Student: The target is a glutaredoxin domain-containing protein from an unclassified Caudoviricetes virus: MKALIYSKQLCNYCVKAKALLEERGVSFELVDCTFSTELTKEMMNRSGQKTFPQIFLDGVHIGGCDDLVALDQSGGLIAG

The starting antibody Fv, numbered sequentially along each chain, is: VH: QVQLVQSGAEVKKPGASVKVSCKASGYTFTKYTMQWVRQAPGQGLEWMGEIDPKEDTAEYTENFKDRVTMTRDTSTSTVYMELSSLRSEDTAVYYCARPSSNLKDDTIDFVWGQGTLVTVSS VL: DIQMTQSPSSLSASVGDRVTITCGASENIDNDLNWYQQKPGKAPKLLIYGADNLKDGVPSRFSGSGSGTDFTLTISSLQPEDFATYYCQNYLLGDHTFGQGTKVEIK

This is the structural model for those sequences.
């Protein structure tokens, strides 16, 4: 299982989501959108959302931090 | 030490084009985007666009998208901004700037070039 | 299109004065706001990022506050080197809009 997180500076939910993935041993890539018009447009186009973070697992959009927490509580985060 | 050194001042006539260079040193050139900001005499700052030197892709504001082209040369660590169809209103100082951010400690910095005066006069 | 409106456009002050500059955003920009100082003939210099985070090396007399649409830059005791023009900048969602600037001059 591999995650991709669209993130930005000074984002508490981004920190929380990252910490949860680290705790579960899920491999992930951070995409820093703070000063990038291009990456922010990419995030909005792929997720349909304007908020951070936005999380993809194995290329599938699962939502933001609250959605990740919900998935974890159902046992859906698998190490590796 | 991160440094951005821009090309010298230019004097142009209306209708011409200008190409301003920004040579980067002290960091991995392809790791960070480069932005261009201009400032007309006595006026505020106006963001023009940005280039990703790794992907050689650029984003421009609506006001400039039809007249500006940003390119780069990775062998010289240099970014270029070309503005065409110059008008007197394009008289300004043109700055390159490299923003950086660190998601681990929530820090932000900007390094700016020294500016390039472009004067458009008949 | 988020517009950034600074107030005042200019002010005159003496060394030692407390100076307050405001920046209003036309829409909620959370805390995605930078403050810059610019002296004549020089590039802008980042003072404060994320509304209230002082950049390393910037004197502690500078502070920022606010969130949402209303932001303030404060200089607690103005020094001779602080006579400059100050700009706010919104960077929410890849926006890069600057305010029009506030010129701080010697009284």
């Amino acid at each position: 299982m591999k995650a991709l997180i669209y993130s930005k500076q000074l984002c508490n939910y981004c920190v929380k989501a990252k910490a949860l993935l680290e705790e579960r041993g899920v491999s992930f890539e951070l995409v820093d959108c703070t000063f990038s018009t291009e990456l922010t447009k990419e995030m909005m186009n792929r997720s349909g959302q304007k908020t951070f973070p936005q999380i993809f697992l194995d290329g599938v959009h699962i939502g933001g931090c609250d959605d990740l927490v919900a998935l974890d509580q159902s046992g859906g985060l698998i190490a590796g | 030490q991160v440094q951005l050194v821009q090309s010298g001042a230019e004097v142009k006539k209306p209708g011409a084009s200008v190409k301003v260079s920004c040579k980067a040193s002290g960091y991995t050139f392809t790791k960070y985007t480069m932005q261009w900001v201009r400032q007309a005499p006595g006026q505020g700052l106006e963001w023009m666009g940005e280039i990703d030197p790794k992907e050689d892709t650029a984003e421009y504001t609506e006001n400039f998208k039809d007249r500006v082209t940003m390119t780069r040369d990775t062998s010289t660590s240099t970014v270029y901004m070309e503005l065409s169809s110059l008008r007197s209103e394009d008289t300004a100082v043109y700055y390159c700037a490299r923003p950086s951010s660190n998601l681990k400690d929530d820090t932000i910095d900007f390094v700016w070039g020294q500016g390039t005066l472009v004067t458009v006069s008949s | 299109d988020i517009q950034m409106t600074q107030s005042p456009s200019s002010l005159s002050a003496s060394v030692g004065d407390r100076v307050t500059i405001t920046c209003g955003a036309s829409e909620n920009i959370d805390n995605d706001l930078n403050w810059y100082q610019q002296k004549p003939g020089k590039a802008p210099k980042l003072l404060i990022y994320g509304a209230d985070n002082l950049k390393d090396g910037v004197p502690s007399r500078f502070s920022g506050s606010g969130s949402g649409t209303d932001f303030t830059l404060t200089i607690s005791s103005l020094q001779p080197e602080d006579f400059a023009t100050y700009y706010c900048q919104n960077y929410l969602l890849g926006d890069h809009t600057f305010g029009q600037g506030t010129k701080v001059e010697i009284k």

Where do they meet?

Tutor: Mainly at the target's Lys8 to Leu10 loop and its stretch from Asp32 to Lys41. Heavy-chain CDR-H3 and light-chain Tyr91 surround target Phe35, while CDR-H2 faces target Thr37 and Glu38. Every structure and binding outcome here is computed, not measured.

Student: Suppose we had asparagine in place of heavy-chain Ser101 and methionine in place of light-chain Gly50. Would predicted binding be poorer?

Tutor: Yes, much poorer, the prediction says. Ser101 lies against target Gln9 and Phe35 and hydrogen-bonds to Asp32; Gly50 grazes target Leu10. Either larger residue might crowd the site, but the mutant has no reliable pose to inspect.

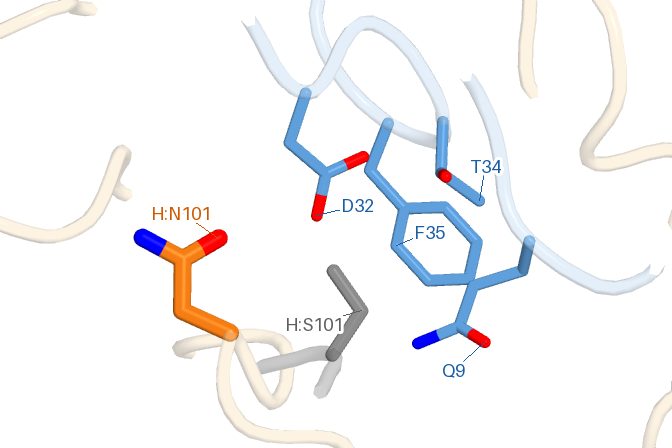
Asparagine in place of heavy-chain Ser101, overlaid on the earlier pose, with the old side chain gray, the new orange, and target Gln9, Asp32 and Phe35 blue. Dashes in these pictures mark polar contacts in a single prediction; the discussion ignores those that don't recur across predictions.

Student: With histidine in place of heavy-chain Leu103 and methionine in place of heavy-chain Ile108, should we expect improvement?

Tutor: No, expect a decline. Leu103 nestles among target Lys8, Gln9, Leu30 and Asp32, and Ile108 meets Gln9 and Phe35. Polar histidine may fit poorly, though the new contacts are uncertain.

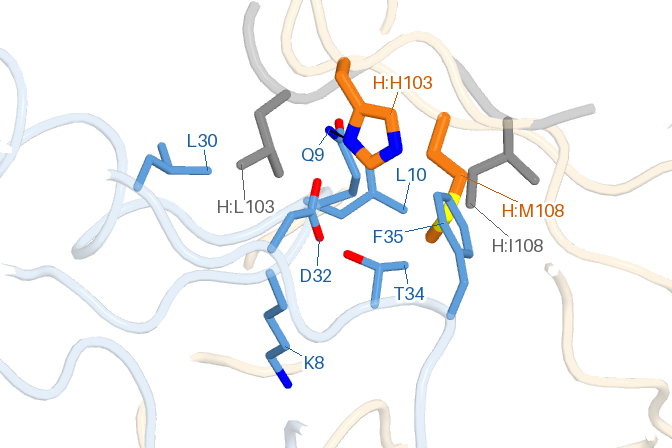
Heavy-chain His103 and Met108 near target Lys8, Gln9, Leu30 and Phe35.

Student: How does leucine in place of heavy-chain Pro99 look, with arginine in place of light-chain Asn53?

Tutor: Very promising: predicted binding improves greatly, making this the incumbent. Arg53 reaches target Leu10, which asparagine only brushed. Leu99 touches target Phe35 less than proline did, yet heavy-chain Gln35 and Glu50 gain hydrogen bonds to the target's Phe35 backbone and Ser36, respectively. Neither mutation can claim sole credit.

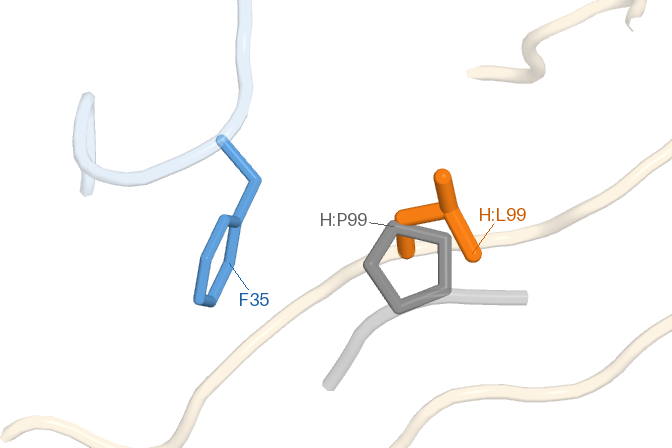
Leucine in place of heavy-chain Pro99, beside target Phe35.

Student: Take aspartate in place of heavy-chain Glu50, methionine in place of heavy-chain Ile51, glutamate in place of heavy-chain Thr57 and phenylalanine in place of light-chain Leu92. Gain or loss?

Tutor: A predicted gain, and all are carried forward. The shorter Asp50 keeps hydrogen bonds to target Ser36 and the Thr37 and Glu38 backbone. Glu57 trades a hydrogen bond with target Glu38 for packing, despite their like charges. Met51 and Phe92 make no lasting contact. Heavy-chain Thr33 now meets target Ser36, so the fit may be closer.

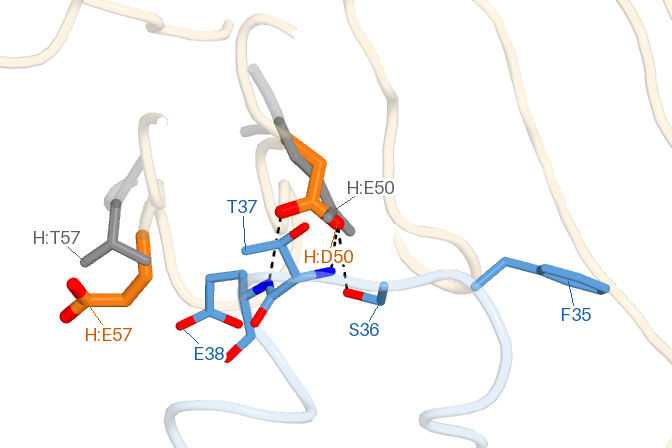
Heavy-chain Asp50 and Glu57 with target Ser36, Thr37 and Glu38.

Student: Would a mutant be predicted to bind less well with heavy-chain glutamine in place of Ser101 and serine in place of Asp106, plus light-chain isoleucine in place of Asn31 and glutamate in place of Tyr49?

Tutor: Yes, far less well, by prediction, with no dependable pose. Ser101 and Asp106 both hold target Gln9, whereas the light-chain pair contribute little contact, so I suspect the CDR-H3 mutations.

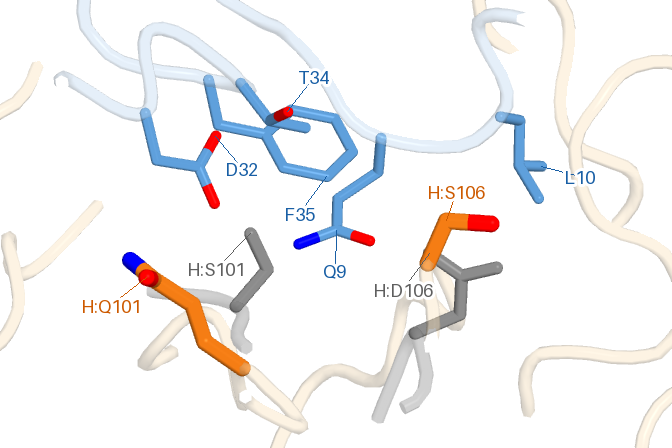
Heavy-chain Gln101 and Ser106 with target Gln9, Leu10 and Asp32.

Student: Is there a cost to heavy-chain valine in place of Thr33, aspartate in place of Glu57 and glycine in place of Leu103, plus asparagine in place of light-chain Tyr91?

Tutor: Yes, a large predicted loss. No clear pose emerges. Glycine removes Leu103's side chain, and asparagine removes the ring resting on target Thr34 and Phe35, plausibly stripping away important packing.

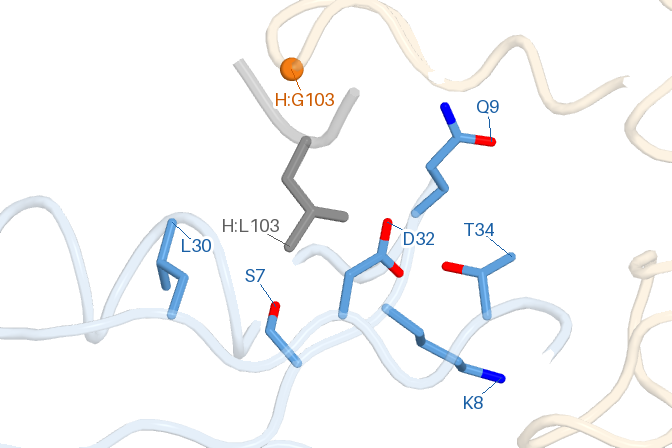
Glycine in place of heavy-chain Leu103, overlaid on the earlier pose near target Lys8, Gln9 and Asp32.

Student: Suppose we had heavy-chain leucine in place of Thr33, histidine in place of Asp50 and lysine in place of Ser101, plus methionine in place of light-chain Asn34. Should we expect a poorer binder?

Tutor: Yes, poorer as modelled. Lys101 forms a salt bridge with target Asp32, and Met34 meets target Phe35. But Leu33 loses target Ser36 and Leu39, and His50 loses aspartate's hydrogen bonds, which may outweigh those gains.

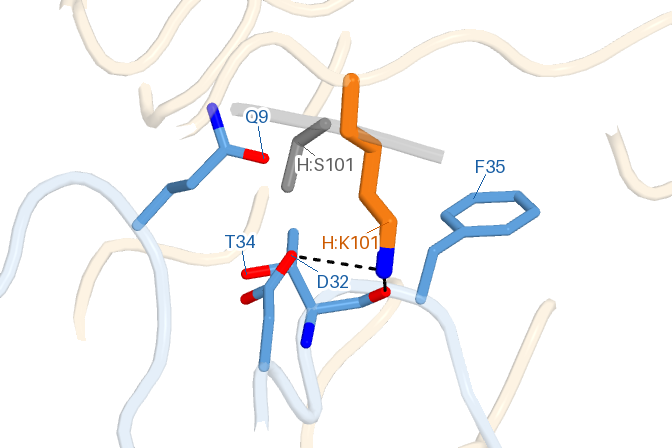
Lysine in place of heavy-chain Ser101, near target Asp32 and Thr34.

Student: Should we expect improvement from heavy-chain valine in place of Leu103 and asparagine in place of Phe110, plus light-chain phenylalanine in place of Tyr91 and asparagine in place of Leu93?

Tutor: No, expect a steep decline, with the pose unresolved. Phe110 and Tyr91 flank target Phe35, and Leu93 leans on target Lys50. Losing nonpolar surface may hurt, but no single mutation can be blamed.

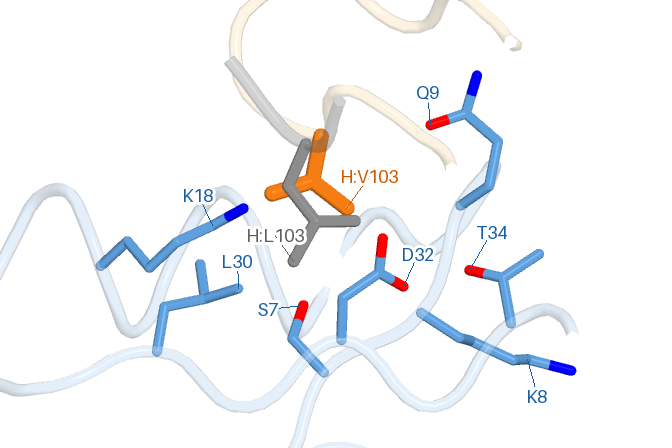
Valine in place of heavy-chain Leu103, near target Lys8, Gln9 and Leu30.

Student: How does asparagine look in place of both heavy-chain Asp106 and light-chain Tyr91?

Tutor: Very poor: predicted binding drops sharply and the pose changes. Asn106 leaves target Gln9 and Leu10 for Val15, while Asn91 abandons target Thr34 and Phe35 for a backbone hydrogen bond to Lys8.

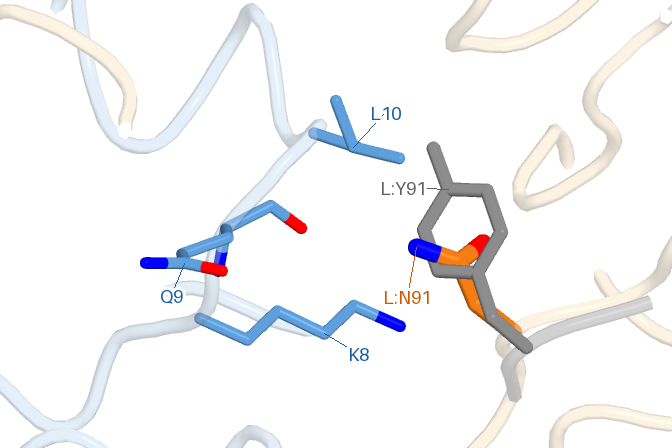
Asparagine in place of light-chain Tyr91, with the old binder overlaid on the new pose near target Lys8 and Leu10.

Student: Would light-chain leucine in place of Asn31 and isoleucine in place of Tyr91 be a gain or a loss?

Tutor: A large predicted loss, without a trustworthy pose. Asn31 has no regular target contact, so Tyr91 is the likelier cause. Being hydrophobic is apparently not enough beside target Phe35; tyrosine's shape may matter.

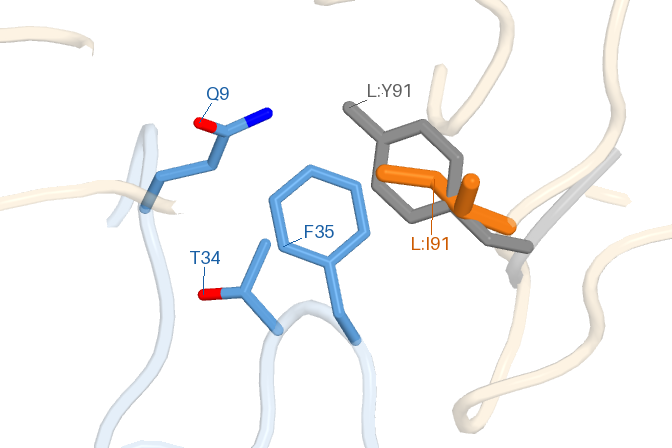
Isoleucine in place of light-chain Tyr91, near target Thr34 and Phe35.

Student: Would we trail the incumbent with heavy-chain arginine in place of Leu99, tyrosine in place of Ser101, histidine in place of Leu103 and threonine in place of Asp106?

Tutor: Yes, by a wide predicted margin. The old residues all touch target Gln9 or Phe35. Added bulk and charge could disrupt CDR-H3's fit, though the pose is too uncertain to say.

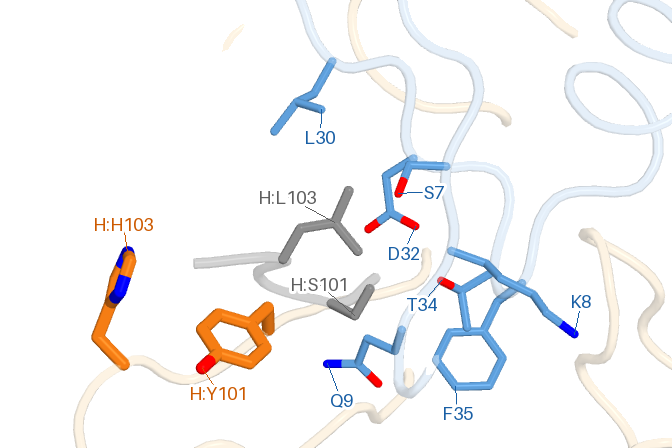
Heavy-chain His103 and Tyr101 overlaid on the earlier pose, near target Gln9, Asp32 and Phe35.

Student: Does tyrosine in place of heavy-chain Leu103, with isoleucine in place of light-chain Leu93, cost anything?

Tutor: Yes, a great deal of predicted binding. Tyr103 keeps target Leu30 and reaches Lys18, but gives up Lys8, Gln9 and Asp32. Ile93 only skims target Lys50. The ring seems unable to sit where leucine does.

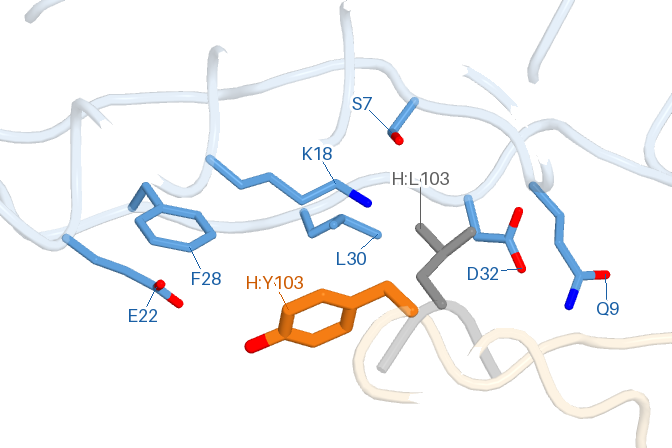
Tyrosine in place of heavy-chain Leu103, near target Lys18 and Leu30.

Student: Suppose we had heavy-chain tyrosine in place of Leu99 and asparagine in place of Lys104. Would modelled binding be poorer?

Tutor: Yes, it is predicted to be. Tyr99 adds target Thr34 to its Phe35 contact, and Asn104 hydrogen-bonds to target Lys18. However, heavy-chain Thr33 loses target Ser36 and Leu39, and heavy-chain Trp47 loses its hydrogen bond to target Thr37. Local gains may unsettle neighbours.

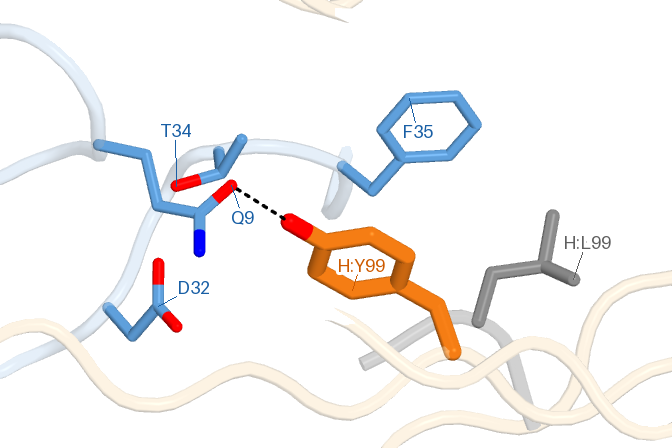
Tyrosine in place of heavy-chain Leu99, beside target Thr34 and Phe35.

Student: With heavy-chain tyrosine in place of Asp52 and valine in place of Ile108, should we expect improvement?

Tutor: Yes, improvement is expected, and this becomes the incumbent. Asp52 sits near the like charges of target Glu38 and Glu42; tyrosine removes that charge and rests on target Leu39. That probably explains the gain, since Val108 simply keeps the contact with target Phe35, though neither is tested alone.

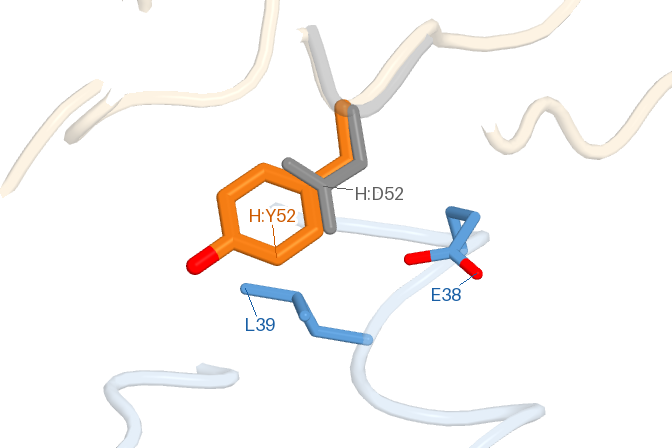
Tyrosine in place of heavy-chain Asp52, near target Glu38 and Leu39.

Student: How does glycine in place of heavy-chain Ser101 look, with asparagine in place of light-chain Tyr91?

Tutor: Very poor: modelled binding falls steeply, in a different pose. Glycine loses serine's hydrogen bonds to target Asp32 and Thr34, and Asn91 moves to target Lys8 and Leu10. Both let go of target Phe35.

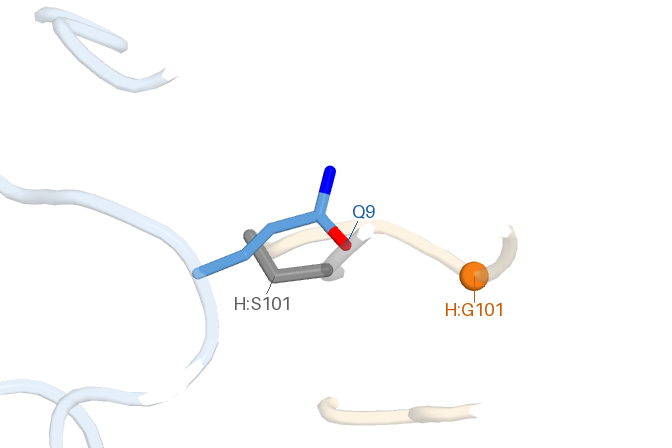
Glycine in place of heavy-chain Ser101, with the old binder overlaid on the new pose near target Gln9.

Student: Take heavy-chain aspartate in place of Gln35, serine in place of Lys54, tyrosine in place of Leu103 and tryptophan in place of Asp106. Gain or loss?

Tutor: A large predicted loss. Ser54 forfeits a salt bridge with target Glu29, and Tyr103 again shifts toward target Lys18. Trp106 adds target Val15 but loses the backbone hydrogen bond to Gln9. Position 35 makes little contact either way.

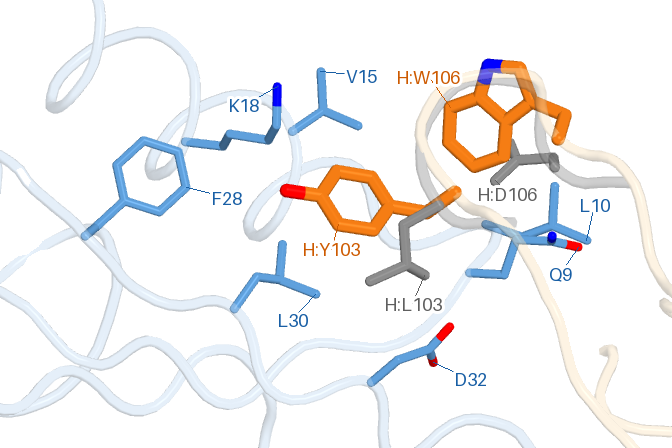
Heavy-chain Tyr103 and Trp106 with target Gln9, Leu10, Val15 and Lys18.

Student: Which design is best overall?

Tutor: The one with heavy-chain Asp50, Met51, Tyr52, Glu57, Leu99 and Val108, and light-chain Arg53 and Phe92. It is predicted to bind far better than the start: VH: QVQLVQSGAEVKKPGASVKVSCKASGYTFTKYTMQWVRQAPGQGLEWMGDMYPKEDEAEYTENFKDRVTMTRDTSTSTVYMELSSLRSEDTAVYYCARLSSNLKDDTVDFVWGQGTLVTVSS VL: DIQMTQSPSSLSASVGDRVTITCGASENIDNDLNWYQQKPGKAPKLLIYGADRLKDGVPSRFSGSGSGTDFTLTISSLQPEDFATYYCQNYFLGDHTFGQGTKVEIK

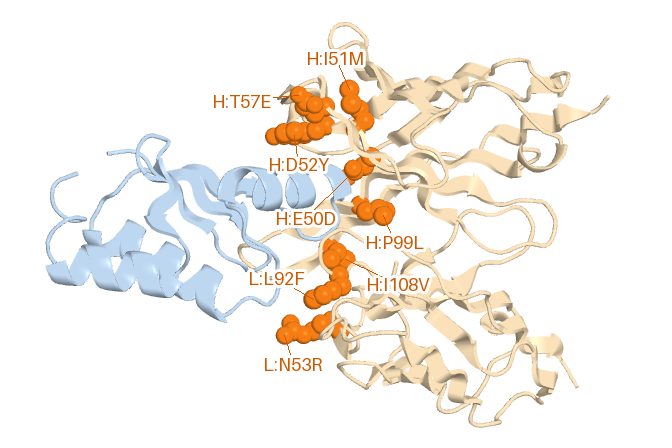
The final complex, with the target pale blue, the binder pale orange and the changed side chains as orange spheres.

Student: So what does this target want?

Tutor: The predictions favor hydrophobic side chains around target Phe35: light-chain Tyr91 and heavy-chain Leu99, Val108 and Phe110. Near target Gln9 and Asp32, they favor heavy-chain Ser101's small hydroxyl and Leu103's aliphatic shape, with Asp106 alongside. Target Ser36 to Glu38 suits a short hydrogen-bond acceptor, heavy-chain Asp50. Target Leu39 suits the uncharged ring of heavy-chain Tyr52, and target Leu10 the long light-chain Arg53.

They disfavor replacing heavy-chain Ser101 or Leu103, or light-chain Tyr91: every mutant doing so fares worse, though always with other mutations present. Avoid buying new contacts at the expense of these established ones.